Target, a HEPN domain-containing protein from Burkholderiaceae: MVSLDDLAAYGIELVKADASELQLRNGTGRLYYVAFHLCDQAGEEHCNPLPTQEGKDKGMHERAYLRLEGHCKEPTISNSRLKIICQKARDMRELRTRADYHLDDKFEYDDAREAQQLLFMIRREFKEVQRQLDSAKKKLSQPPEAK

Starting minibinder: MASRRERIQAKAEELEAEEDAILDAVEDPDVREYLYAAFTAVLMVFDLGEDTVEAGLEELDAAERKFQASGGPEQRGIYRFVFDLGRRRYRKVQ

This is the structural model for those sequences.
């Protein structure tokens, strides 16, 4: 069994100043996979299904981002926060596309480091989302004020 | 013996606990947002895990300069407070 946390740790280990280009490319791909699945899982948990017309002609990853940023059903989750998360995930997707498919382009340490920074920010934003959800649940479940 | 990355992560966890306590005590949403942004920038340096303490401190100084360039007096005080915390924790990684 491999968790997304395990995968992120593996990807981060590949992003080193002395890493080979192959390690940097692979690390970037692993880090993007984590970001995509965090967004996809959040969409499953907190969003209505993406309307068929809106998802027409979109790939699987883009549909996940459209769902998350546009169809959240949780009133305590900020829509602007979700849009920021999805934009960062799309920026990582561009880095992953370069890493996986543009083999004759340069891919340097700073490129993989950008992917690491973007994932870190996405994980921070999801931690804040969870903190706000937990705070809302705590207020609803608090016992009546004792005198 | 804990690796350097593990030692950096341990200090990051201490800083995150301190962040949680501070953010829980702040009701002003603007102040809370300034704190959150600065803590995010500091914790990112810990996540990147530079090879030396000096390199990490240089990253923290560079990040603070960007924040200080854009803030008014209140924001500058908040940013200094958070980046000072970050530098103190990062120095203890050794």
């Amino acid at each position: 069994m491999v968790s997304l946390d395990d995968l992120a740790a593996y990807g981060i280990e590949l992003v080193k100043a002395d890493a080979s280009e192959l390690q940097l490319r692979n690390g970037t791909g692993r880090l993007y996979y984590v970001a995509f699945h965090l967004c996809d899982q959040a969409g499953e948990e907190h969003c209505n299904p993406l309307p068929t017309q809106e998802g027409k002609d979109k790939g699987m990853h883009e549909r996940a981002y459209l769902r998350l940023e546009g169809h959240c059903k949780e009133p305590t989750i900020s829509n602007s926060r979700l849009k920021i998360i999805c934009q960062k995930a799309r920026d990582m997707r561009e880095l992953r596309t370069r890493a996986d498919y543009h083999l004759d382009d340069k891919f340097e340490y700073d490129d993989a480091r950008e992917a690491q920074q973007l994932l870190f920010m996405i994980r921070r934003e999801f931690k804040e989302v969870q903190r706000q959800l937990d705070s809302a649940k705590k207020k609803l479940s608090q016992p009546p004020e004792a005198k | 013996m804990a690796s350097r990355r593990e030692r950096i992560q341990a200090k990051a966890e201490e800083l995150e606990a301190e962040e949680d306590a501070i953010l829980d005590a702040v009701e002003d949403p603007d102040v809370r947002e300034y704190l959150y942004a600065a803590f995010t920038a500091v914790l990112m340096v810990f996540d990147l895990g530079e090879d030396t303490v000096e390199a990490g401190l240089e990253e923290l100084d560079a990040a603070e300069r960007k924040f200080q360039a854009s803030g008014g007096p209140e924001q500058r005080g908040i940013y200094r407070f958070v980046f000072d915390l970050g530098r103190r924790r990062y120095r203890k990684v050794q």

Every structure and binding effect described here is a computational prediction, not a measurement.

## Candidate 1

For R32D+M44Y, the prediction is a loss of affinity relative to the parent sequence (the best design so far, here the starting one). Both changes are in binder helix 2. R32 forms a salt bridge with target E128 but sits near like-charged R131, and aspartate simply swaps partner and repulsion. M44 packs on target Q117, F120 and M121, while the more rigid tyrosine misses M121. Binder E50 also loses its salt bridge with target R113.

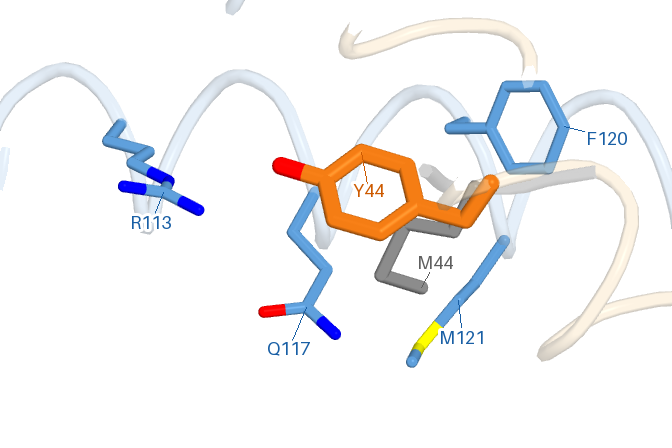
M44Y near target R113, Q117, F120 and M121, with the old side chain gray, the new one orange and target residues blue. In every panel, a dashed line is a polar contact in that particular model; only those that persist from model to model count as bonds in the text.

## Candidate 2

R32S+M44F is predicted to bind more loosely than the parent sequence. Serine makes no steady contact, and F44 trades target M121 for Q116. Binder Y36 loses contact with target E128 and the R124 backbone, and the E50 bridge goes again. An aromatic ring may fit poorly at 44, though position 32 changes both times.

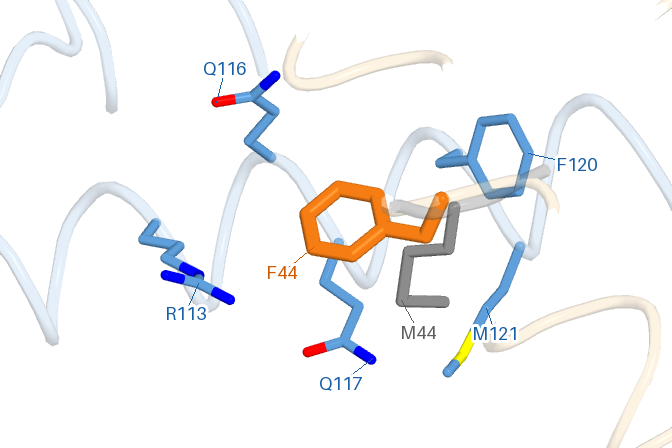
M44F near target Q116, Q117, F120 and M121.

## Candidate 3

With L43F+D47L introduced, predicted binding declines. In helix 2, F43 keeps leucine's packing on target F120 and adds R124. L47 still touches F120, but gives up aspartate's hydrogen bonds with target Q116 for a backbone bond to R113. New contacts appear elsewhere too, so the contacts don't readily explain the decline.

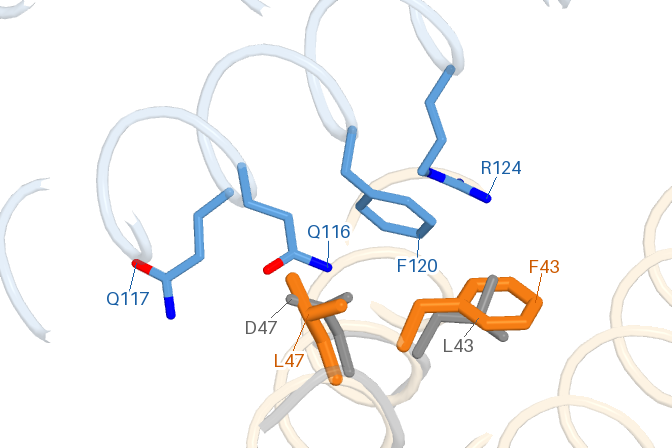
D47L and L43F near target Q116, Q117, F120 and R124, with the old binder laid onto the new pose.

## Candidate 4

Modelled with the target, R32N+T40W looks like a far weaker binder, and no reliable complex emerges. In the parent sequence, T40 sits midway along helix 2, packing on target R124 and hydrogen bonding to it. Tryptophan has no hydroxyl and may be too large there, though asparagine also removes the charge at 32.

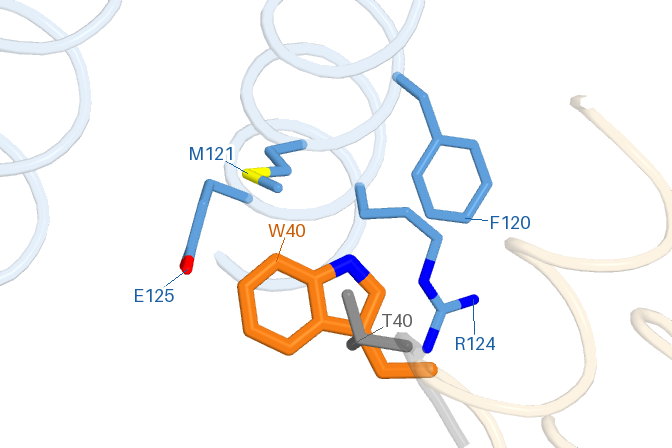
T40W near target F120, M121, R124 and E125.

## Candidate 5

Predicted binding after F39W+L48V is weaker. Either ring at binder position 39 only grazes target R124. L48, toward the end of helix 2, packs on target R113 and Q116, whereas valine reaches only R113. The shorter reach is a plausible cause.

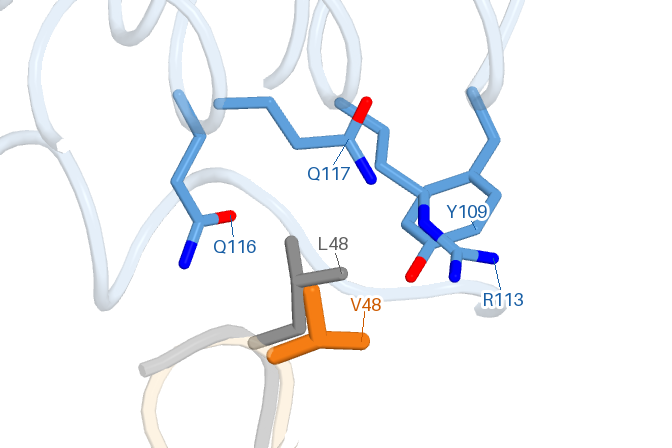
L48V near target Y109, R113, Q116 and Q117.

## Candidate 6

L43W+L48R appears to impair binding in the model. W43 stays on target F120, but R48 finds no steady partner, perhaps because it brings positive charge toward target R113. The binder shifts, gaining helix 1 contacts while T40 stops packing on target R124 and M44 leaves F120.

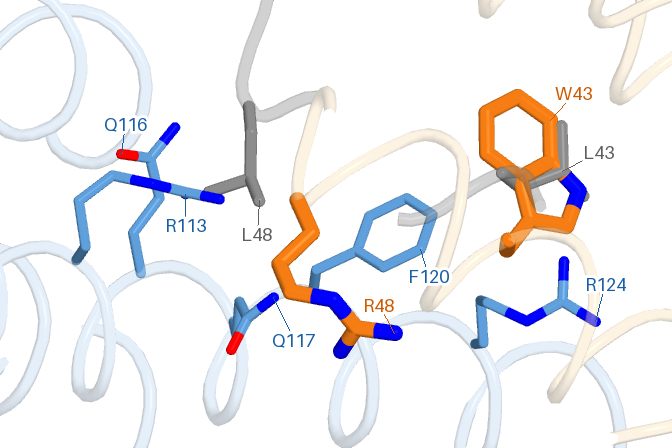
L43W and L48R near target R113, Q116, F120 and R124.

## Candidate 7

For E19D+T40I, the prediction is a large loss of affinity, with no dependable pose. Both original residues engage target R124: E19 by a salt bridge from helix 1, and T40 by packing and a hydrogen bond. Aspartate shortens the acid's reach, and isoleucine removes the hydroxyl.

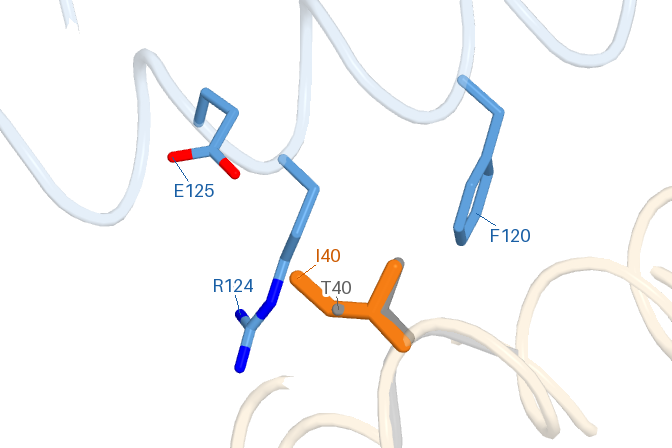
T40I near target F120, R124 and E125.

## Candidate 8

Y36H+M44G is predicted to bind more tightly and becomes the parent sequence. Histidine, in helix 2, loses tyrosine's hydrogen bond to the target R124 backbone but still packs on R124 and E128. It also packs on E125 and hydrogen bonds to it. Glycine gives up methionine's packing and only brushes target F120.

Binder E33 gains a salt bridge with target R81, though it also nears like-charged E128. Smaller side chains may let the helix settle better, but neither change is tested alone.

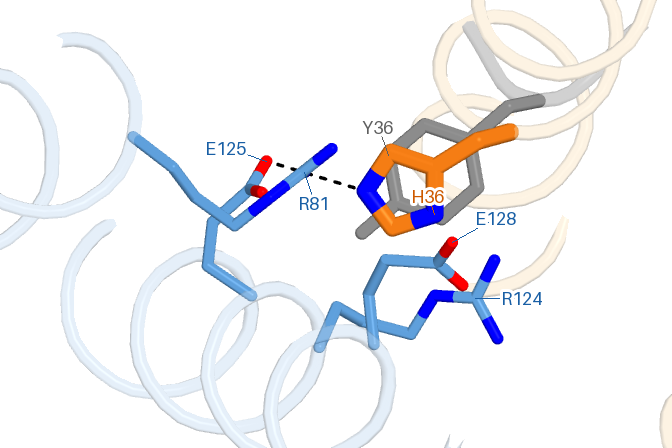
Y36H near target R81, R124, E125 and E128.

## Candidate 9

When H36F+D47V is introduced, predicted binding holds about steady, so the parent sequence stays. F36 keeps histidine's packing without the hydrogen bond to target E125. V47 stays on target F120 without bonding to Q116. Binder E50 and E59 lose their bridges to target R113, perhaps offset by new packing of binder L23 on R131 and L48 on F120.

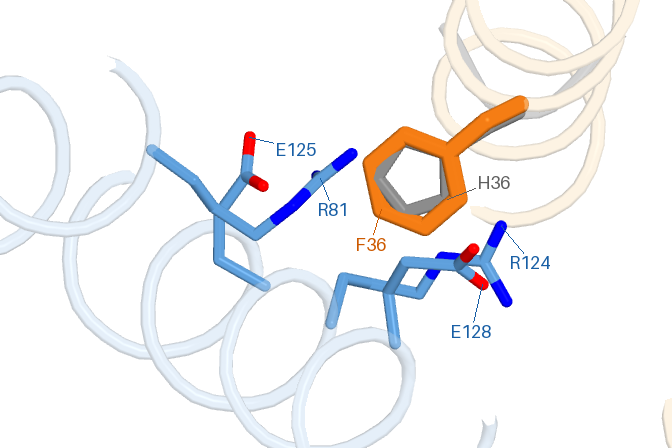
H36F near target R81, R124, E125 and E128.

## Candidate 10

In the modelled complex, E33Q+D47I seems a much weaker binder. Glutamine reduces the salt bridge with target R81 to a hydrogen bond. I47 retains only packing on target F120, and binder E59 loses R113. Valine at 47 loses the same Q116 bonds without an overall penalty, so suspicion falls on the missing charge at 33 or isoleucine's extra bulk.

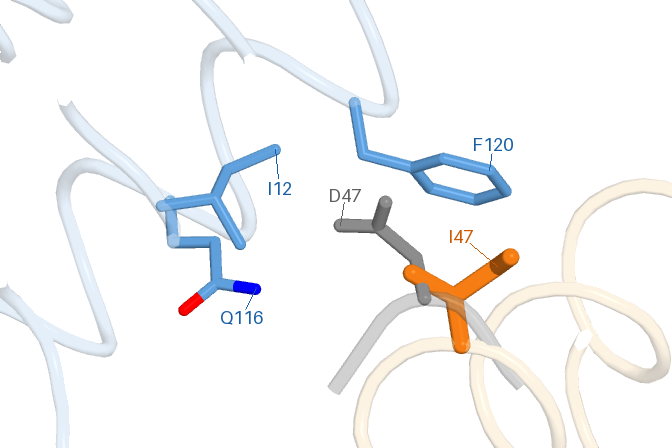
D47I near target I12, Q116 and F120.

## Candidate 11

Predicted binding after R5K+E50Y is about the same, and neither change is kept. Either residue at position 5, in helix 1, just skims the target around I12. In the loop after helix 2, Y50 gives up the salt bridge with target R113, and binder E59 loses its own. These bridges seem dispensable, though a new backbone hydrogen bond from binder L48 to R113 may compensate.

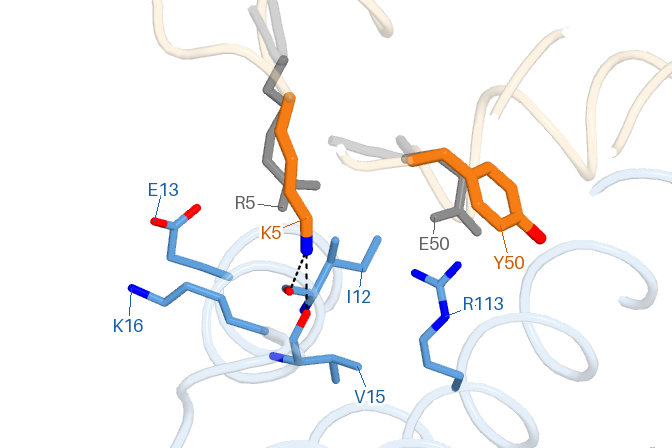
R5K and E50Y near target I12, E13, K16 and R113.

## Candidate 12

L23E+L43K appears to impair binding severely in the model, which finds no convincing pose. L23, in helix 1, has only glancing contact with target E128 and R131, while L43 packs on target F120. Lysine there would put a charge against an aromatic ring and near target R124, a plausible but unisolated cause.

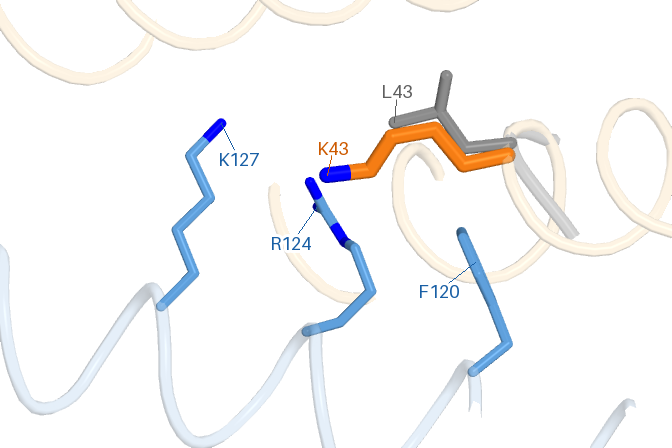
L43K near target F120, R124 and K127, with the variant laid onto the earlier design's pose.

## Candidate 13

For R32H+E58A, the prediction is a gain of affinity, and this becomes the parent sequence. In the preceding design, R32 no longer bridges to target E128 and merely sits near like-charged R131. Histidine, mostly neutral, relieves that repulsion, packs on E128 and hydrogen bonds to it. Position 58, in helix 3, has no steady target contact before or after. The contacts point to H32, but a contribution from A58 can't be excluded.

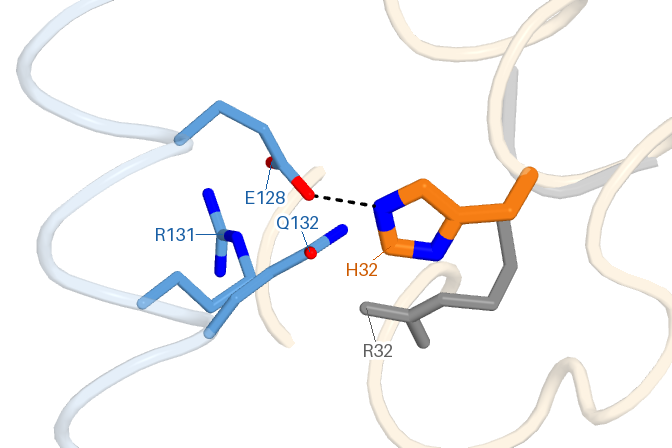
R32H near target E128, R131 and Q132.

## Candidate 14

E19D+E50K is predicted to be roughly on par with the parent sequence and is not carried forward. D19 loses the bridge to target R124, although binder E16 now packs there. K50 leaves target R113 to pack on Y109. Tolerance of E19D here suggests T40I is the bigger problem in candidate 7, though the parent sequences differ.

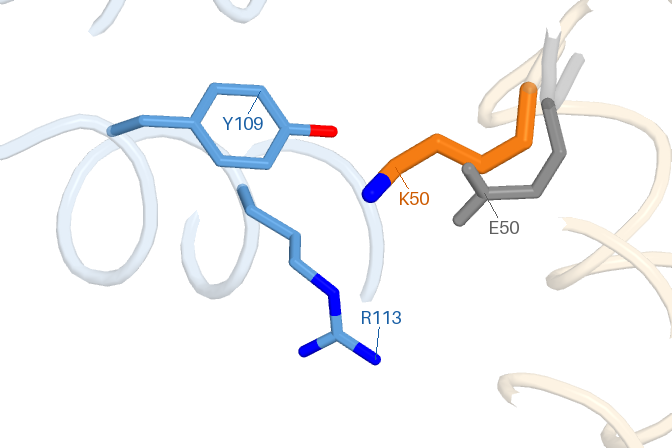
E50K near target Y109 and R113.

## Candidate 15

With E33A+G44D introduced, predicted binding declines. Alanine forfeits the salt bridge with target R81. D44 hydrogen bonds to target Q117 and packs on Q117 and F120, but binder H36 loses target E125 and binder L48 loses Q116. Filling the space at 44 may unseat the helix, or the missing bridge may be responsible.

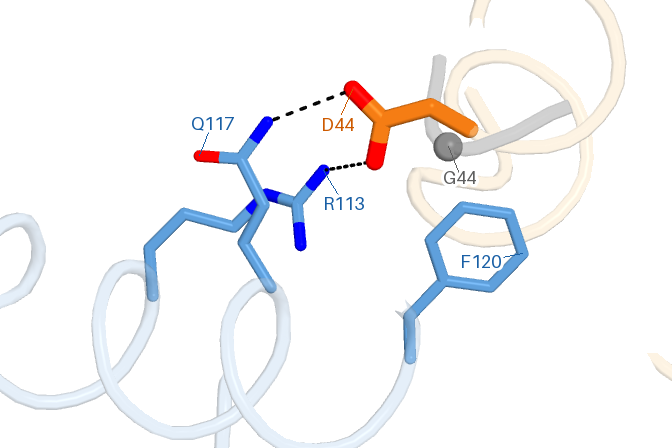
G44D near target R113, Q117 and F120.

## Candidate 16

Modelled with the target, H36E+G44D seems a far weaker binder, with no trustworthy pose. Glutamate replaces a ring that lies against target E125 and E128, where another acid would probably be repelled. D44 still allows a pose in candidate 15, which makes E36 the likelier cause.

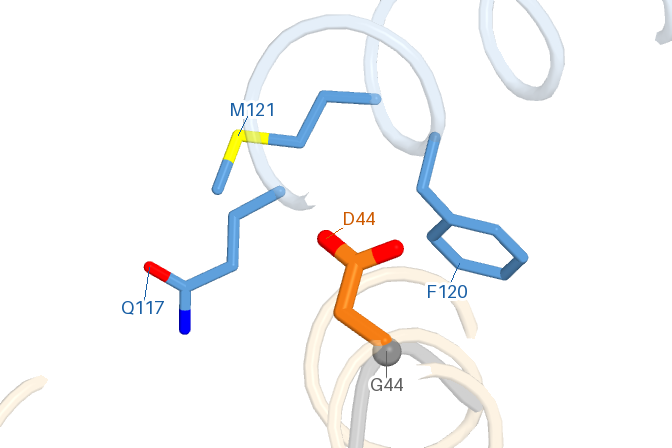
G44D near target Q117, F120 and M121, with the variant laid onto the earlier design's pose.

## The best design and what the predictions favor

Candidate 13 is the overall best, carrying R32H+Y36H+M44G+E58A. It has a confidently modelled interface and is predicted to bind far better than the start.

Final sequence: MASRRERIQAKAEELEAEEDAILDAVEDPDVHEYLHAAFTAVLGVFDLGEDTVEAGLAELDAAERKFQASGGPEQRGIYRFVFDLGRRRYRKVQ

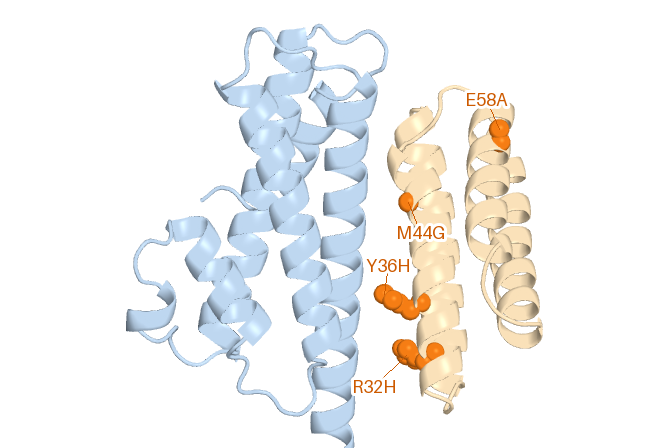
The final complex, with the target pale blue, the binder pale orange and side chains that differ from the start as orange spheres.

The predictions favor binder helix 2 lying along the target's helical surface from R113 to R131. Because every candidate pairs two changes, preferences at single positions are inferences.

Facing target E125 and E128, they favor compact rings: histidine at 32, and histidine or possibly phenylalanine at 36. Binder 33 does best as glutamate, paired with target R81. Position 40 suits a small hydroxyl-bearing side chain against target R124. Around target F120, the favored set is leucine at 43, glycine at 44 and aspartate at 47, where valine can be tolerated. Leucine at 48 covers target R113, Q116 and Q117.

At the edges, binder D20 pairs with target K127 and R131, and binder L23 packs on R131. The salt bridges from binder E19, E50 and E59 look negotiable.

Avoid an acid at 36, removing the charge at 33, and replacing the threonine at 40 with a larger hydrophobic residue. Aromatic or charged side chains at 43 and 44, and a shorter or positive one at 48, also appear only in candidates predicted to bind more weakly.